# Fitting a helical minibinder to a Streptomyces thioredoxin

The site on this thioredoxin family protein from Streptomyces posed a mixed chemical problem. A binder had to cover a tryptophan and other nonpolar side chains while accommodating the polar backbone of several loops and the charged residues around them. The structures and outcomes described here were all predicted by computation, and none was tested in an experiment.

Target sequence: MIQVTNAEQYSTPLQTNPKVVVLFTAVWCGPCKLITPEFKRLSTAPENSTIAFAAIDVDQVPAVSEKAGIRAMPTFQTYFGGDKKGELLGADPQNLRRLVNELAGV

Starting binder: DRLIEKLERIFRKRVRDFGDDAEFYLRQLKLILSSSGGGGSEDEIRRIFEEFIRDLPQYFRWLRRIRRRRRERRRRRRRRRRRR

Co-folded model of the target and the binder:
Amino acid sequence: MIQVTNAEQYSTPLQTNPKVVVLFTAVWCGPCKLITPEFKRLSTAPENSTIAFAAIDVDQVPAVSEKAGIRAMPTFQTYFGGDKKGELLGADPQNLRRLVNELAGV
Amino acid sequence: DRLIEKLERIFRKRVRDFGDDAEFYLRQLKLILSSSGGGGSEDEIRRIFEEFIRDLPQYFRWLRRIRRRRRERRRRRRRRRRRR
């Protein structure tokens, strides 16, 4: 799982990985803290080995969250070939698993 | 589950004035606790709830900040279009 601390660390995974899932999070975000273990579990699952998982702190890299149009926390976005494929707003474990499974099957 | 219903009532009393944003925040708590199933202890569930409540003011401050920035960007775009 990639810890994004600057704009290059966001852009590089999108350019070098066909399948990317991004978590927008913050240290003060209760729902984010509760869903992060599930995000980490998905990132290590063998069925998701083709997917790059990245986490972005909205306070450390505010320009990236503004560019991505983040309006709720947590937000998950999926990318294929650098193109946004999907988005999930909120800590919803079932829909997170569905979002990841859909990307894996692309 | 009786514990989750009790915690939901406590949450609603503490956040009464936050409207739809509080409902979205509460929905996330309920989804997390439901997805834990029968694996969590009562003490663990209460700890999760208290952490959720502790973080709430910062979460709403962030929401207000990004909504303000969004309104400012829209106003700037409307002013440019009207000048044409």

The binder met the target with helices 2 and 3. Each mutant was compared with its parent, the best design up to that point, and its mutations were carried forward only where stated.

## Helix 2 and the edges of the site

Predicted affinity fell with Y25→L, Q28→W and I32→L. In the parent, Q28 lay against target P31, G90 and A91 and hydrogen-bonded to the A91 backbone. Tryptophan may have been too bulky there, but the mutant could not be placed reliably, and any of the three mutations could have contributed.

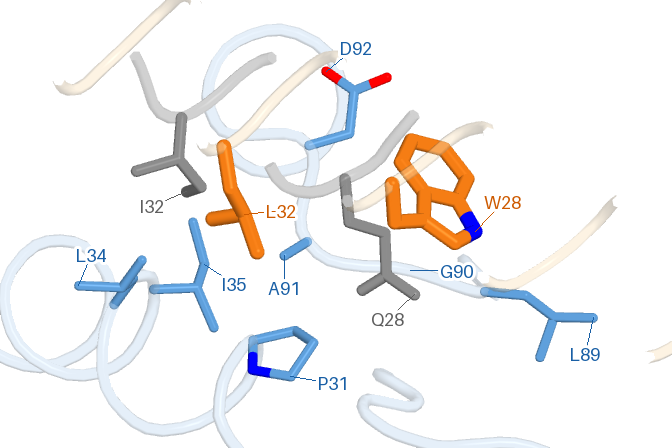
Binder Q28→W and I32→L near target P31, L34 and A91, with old side chains gray, new ones orange and target residues blue. Throughout, dashed lines are the polar contacts of just the one model drawn; the text follows the consensus of the predictions, so the two can differ.

F24→R with I32→E lowered predicted affinity sharply. Binder F24 had covered target A72, L89 and G90, while I32 had nestled among target L34, I35, A91 and P93. No dependable pose emerged, but burying charges on these nonpolar patches would probably be costly.

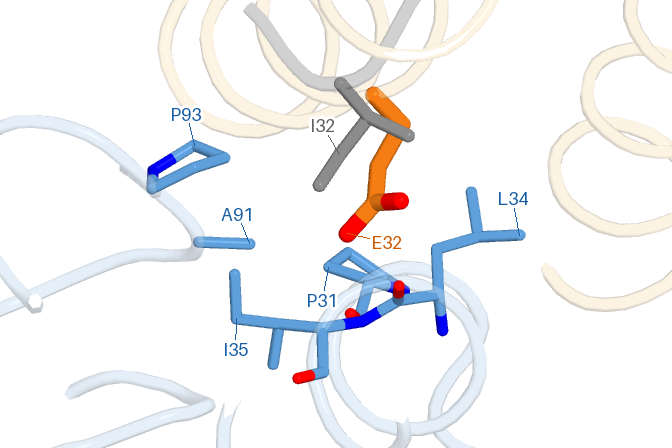
Binder I32→E, laid onto the parent's pose, beside target L34, I35, A91 and P93.

For R27→F, E51→K and R69→F, predicted affinity fell. Binder R27 and E51 had formed salt bridges with target D92 and K33, respectively, and both disappeared, as did the hydrogen bond from binder D55 to target G30. New packing of F69 against target E66 apparently did not compensate.

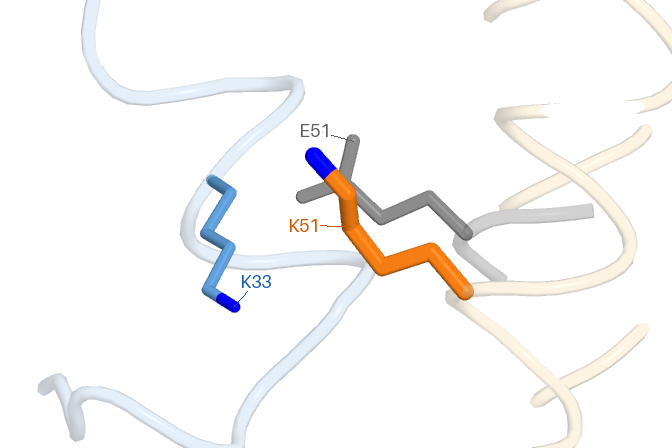
Binder E51→K beside target K33.

Combining Y25→K with R69→Y also reduced predicted affinity. The Y25 ring had rested on target P31, whereas R69 had only grazed target E66. Lysine may have been a poorer partner for proline, though the mutant's placement was too uncertain to tell.

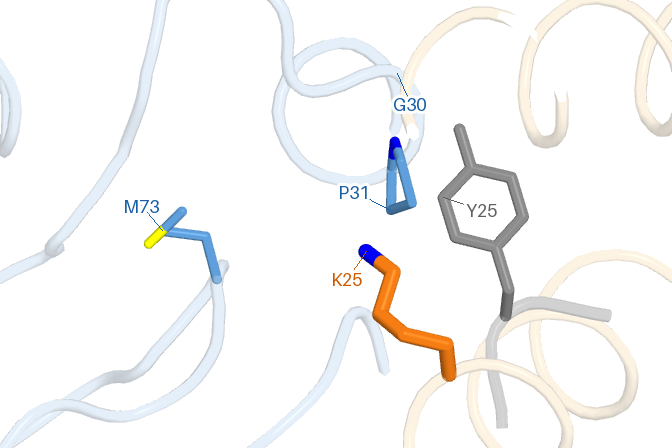
Binder Y25→K near target G30, P31 and M73.

Q28→A and E51→Y brought a fall in predicted affinity. No trustworthy pose was found, but alanine cannot reproduce glutamine's side-chain hydrogen bond to target A91, and tyrosine lacks the charge that paired with target K33. Either loss could have mattered.

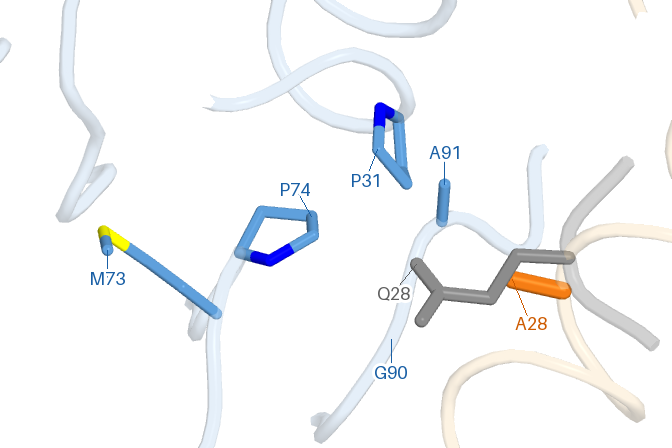
Binder Q28→A near target P31, G90 and A91.

## Helix 3 and the target's tryptophan

Predicted affinity dropped when E51→F accompanied Y59→M. F51 lay against target K33 and L34 but offered no salt bridge. Binder Y59 had touched target W28 and M73 and hydrogen-bonded to the M73 backbone, whereas methionine kept only the W28 contact. Nonpolar packing seemed an inadequate substitute for these polar links.

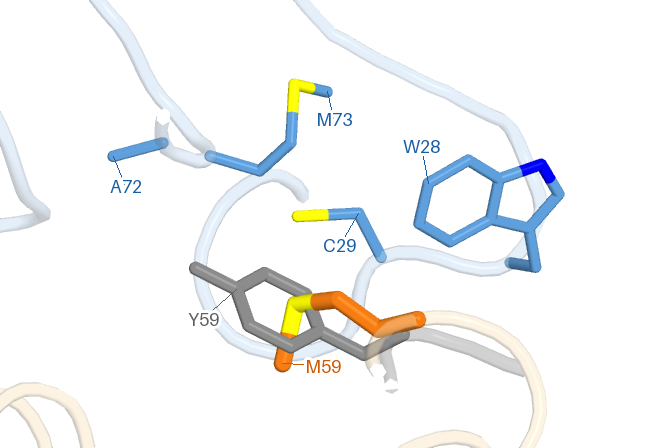
Binder Y59→M near target W28 and M73.

The mutant carrying F24→V and Y59→F fell steeply in predicted affinity. Valine offered less surface to the patch around target L89, and phenylalanine lacked the hydroxyl with which tyrosine could bond to the target backbone. Without a reliable pose, both remained only possible explanations.

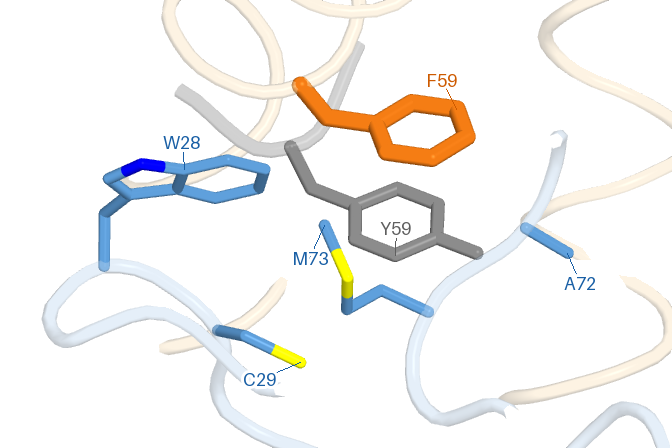
Binder Y59→F near target W28, A72 and M73.

With D55→N and W62→H, predicted affinity rose, and this mutant became the parent. N55 gave up the salt bridge to target K33 but hydrogen-bonded to the backbone of target W28 as well as G30. Binder W62 had spread across target W28, V58 and I70 through M73, while histidine retained only W28.

Elsewhere, binder Y59, L63 and I66 gained contacts with target P31, A72 and W28, respectively, although I32 and F52 lost some packing. The smaller ring may have let helix 3 settle differently, but neither mutation could be credited alone.

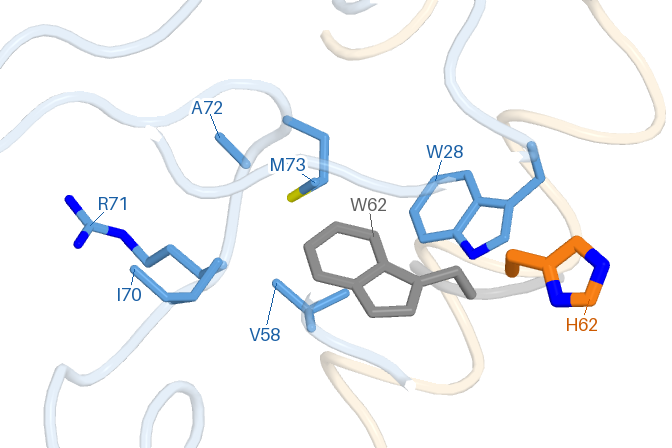
Binder W62→H among target W28, V58, I70 and M73.

L31→K and H62→L left predicted affinity essentially unchanged, so the parent stayed. K31 added a salt bridge to the existing contact with target D92, and L62 lay against target A26, C29 and M73 instead of W28. Binder Y59 and I66 also lost touch with target W28, so gains and losses may have cancelled.

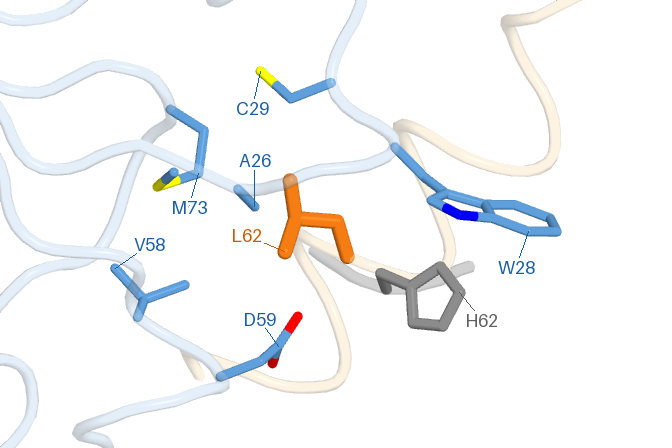
Binder H62→L near target A26, W28, C29 and M73.

## Helix 2 and the loop backbones

Y25→Q, L31→I and R81→G raised predicted affinity, and all three were carried forward. Whereas Y25 had leaned on target P31, glutamine reached target M73 and hydrogen-bonded to its backbone, a plausible benefit of a flexible amide. I31 still touched target D92, and position 81 made no lasting contact before or after.

The binder also shifted. Its D21 formed a salt bridge with target R71 and its L29 met target P31, while its F52 left target P31 and L34. The gain may have reflected this whole rearrangement.

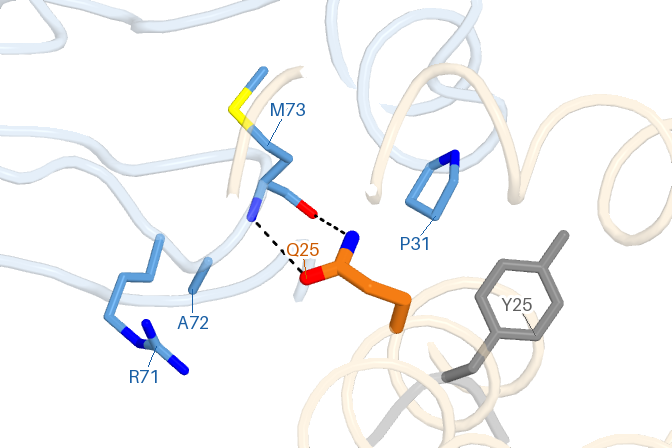
Binder Y25→Q near target P31, R71 and M73.

Predicted affinity plunged with Q25→W and Q28→N. The parent's glutamines had bonded to the backbone of target M73 and A91. The mutant had no convincing pose, but tryptophan may have crowded the first site, and asparagine, one carbon shorter than glutamine, may have failed to reach the second.

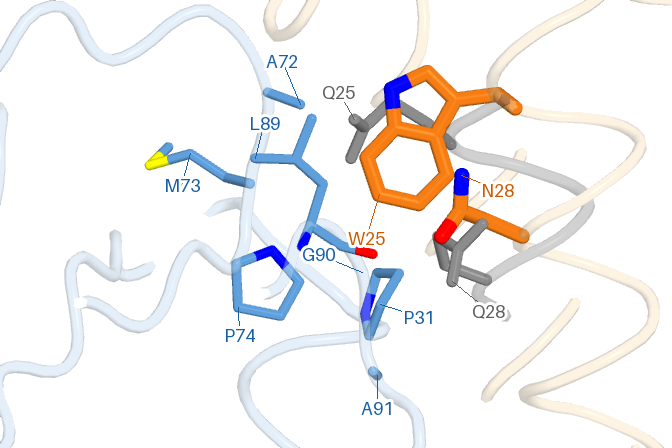
Binder Q28→N and Q25→W near target P31, M73 and A91.

Q28→L with I31→V likewise produced a large fall in predicted affinity. Leucine is close to glutamine in size but cannot make its hydrogen bond to target A91, and valine offered less bulk against target D92. These were chemical inferences, since the binder's position was unresolved.

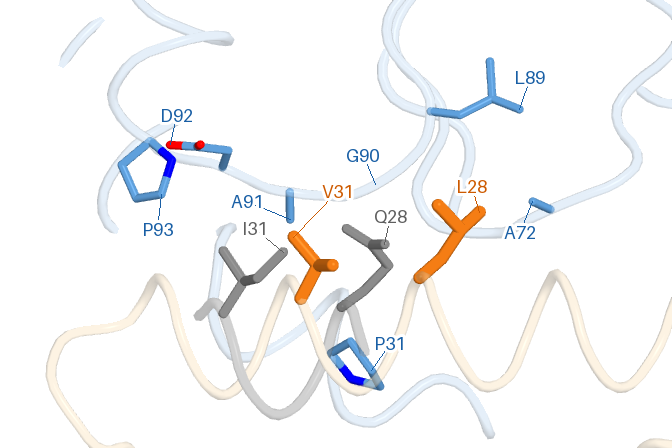
Binder Q28→L and I31→V near target P31, A91 and D92.

## Helix 3 along the loop around target I70

After L33→E, I66→T and R73→H, predicted affinity was much lower. Binder L33 had touched target L34, and I66 had lain along target E66, G69, I70 and R71, while R73 had only brushed the surface. None of the replacements held a stable contact. The binder shifted and lost its D21 salt bridge to target R71, possibly because nonpolar support had been removed from both helices.

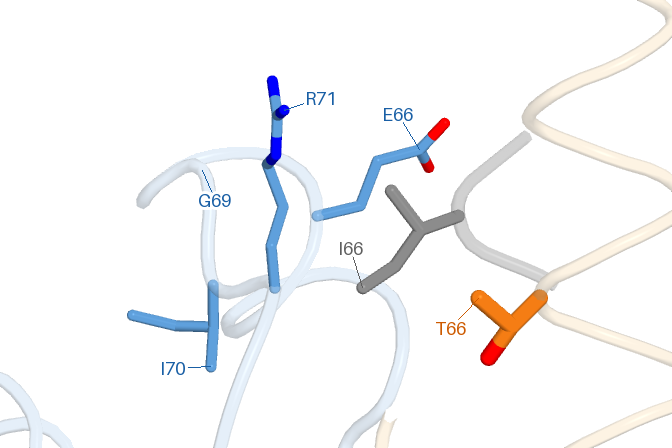
Binder I66→T beside target E66, G69, I70 and R71.

H62→F and I66→D lowered predicted affinity. In this parent, H62 touched target W28 and V58 and hydrogen-bonded to the I70 backbone. Phenylalanine packed more broadly but lost that bond, while D66 scarcely reached the loop that isoleucine had covered. The binder's D21 salt bridge vanished too, and the added packing apparently could not offset these losses.

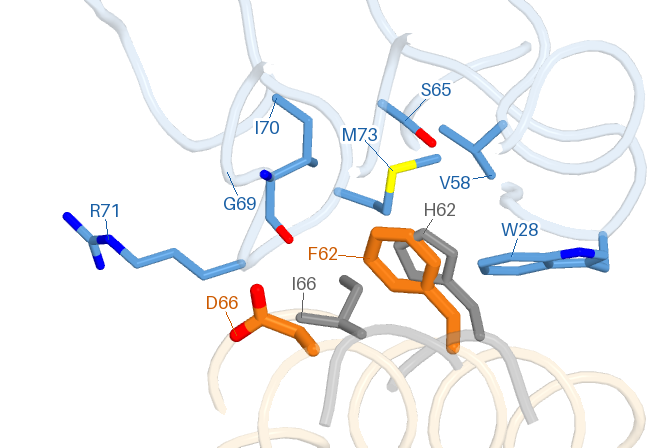
Binder H62→F and I66→D near target W28, V58, I70 and R71.

Pairing E51→Q with Y59→W sent predicted affinity far down. Neutral Q51 no longer engaged target K33. W59 contacted target W28, R71, A72 and M73 but lacked the hydrogen bond that this parent's Y59 made to the R71 backbone. Salt bridges from binder D21 and R65 were also lost, suggesting that broader coverage came at the expense of polar pairing.

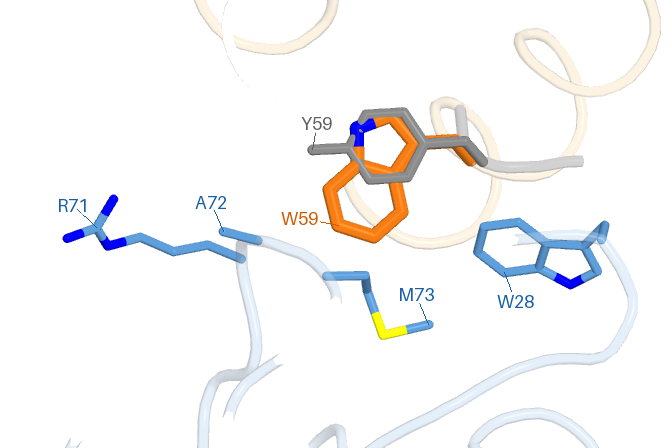
Binder Y59→W among target W28, R71, A72 and M73.

## The patch around target P31 and L34

Predicted affinity rose with I32→V and R69→A, making this mutant the parent. Valine kept isoleucine's contacts with target L34, I35 and A91 but not P93, and alanine still touched target E66. Binder L29 gained contact with target G30, and binder R73 bonded to the target's E66 backbone, although binder I66 left target R71. Smaller side chains may have allowed closer seating, but their separate effects were unknown.

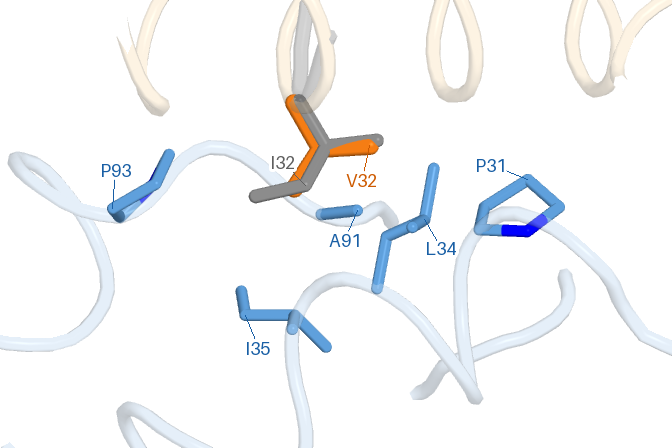
Binder I32→V near target L34, I35, A91 and P93.

L29→K and I31→S cut predicted affinity severely. L29 had covered target G30 and P31, and I31 had rested against target D92. The mutant could not be positioned with confidence, but replacing both hydrophobic side chains with polar ones probably undermined that packing.

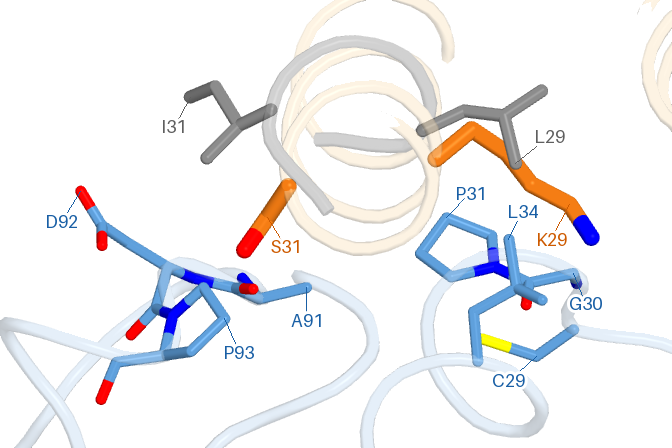
Binder L29→K and I31→S, laid onto the parent's pose, near target G30, P31 and D92.

## What this surface asked of a binder

The best design overall was the mutant that introduced I32→V and R69→A, having inherited Y25→Q, L31→I, D55→N, W62→H and R81→G. Its predicted affinity was far above that of the starting binder, and its interface was modelled with confidence.

Final binder: DRLIEKLERIFRKRVRDFGDDAEFQLRQLKIVLSSSGGGGSEDEIRRIFEEFIRNLPQYFRHLRRIRRARRERRRRRRRRGRRR

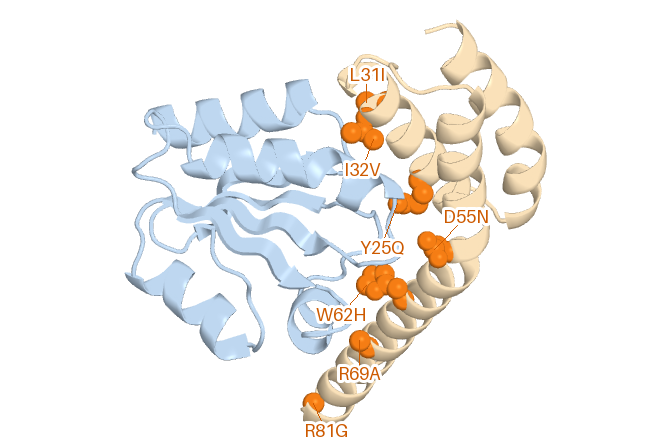
The final complex, with the target pale blue, the binder pale orange and side chains that differ from the start as orange spheres.

Because every mutant combined mutations, preferences at single positions remained inferences. The predictions favored polar side chains that reached the target's backbone: binder Q25 to M73, Q28 to A91, N55 to W28, Y59 to R71 and H62 to I70. Around these, they favored an aromatic ring at binder position 24, aliphatic side chains at 29, 31, 33 and 66, and compact V32 together with A69. Binder D21, E51 and R65 supplied complementary charges for target R71, K33 and D59, respectively.

The predictions argued against replacing binder Q28, E51 or Y59, and against putting charges at the nonpolar positions 24, 29, 32, 33 and 66, although lysine appeared tolerable at 31, beside target D92. Overall, they favored backbone hydrogen bonds surrounded by well-fitted nonpolar packing over larger rings that sacrificed those bonds.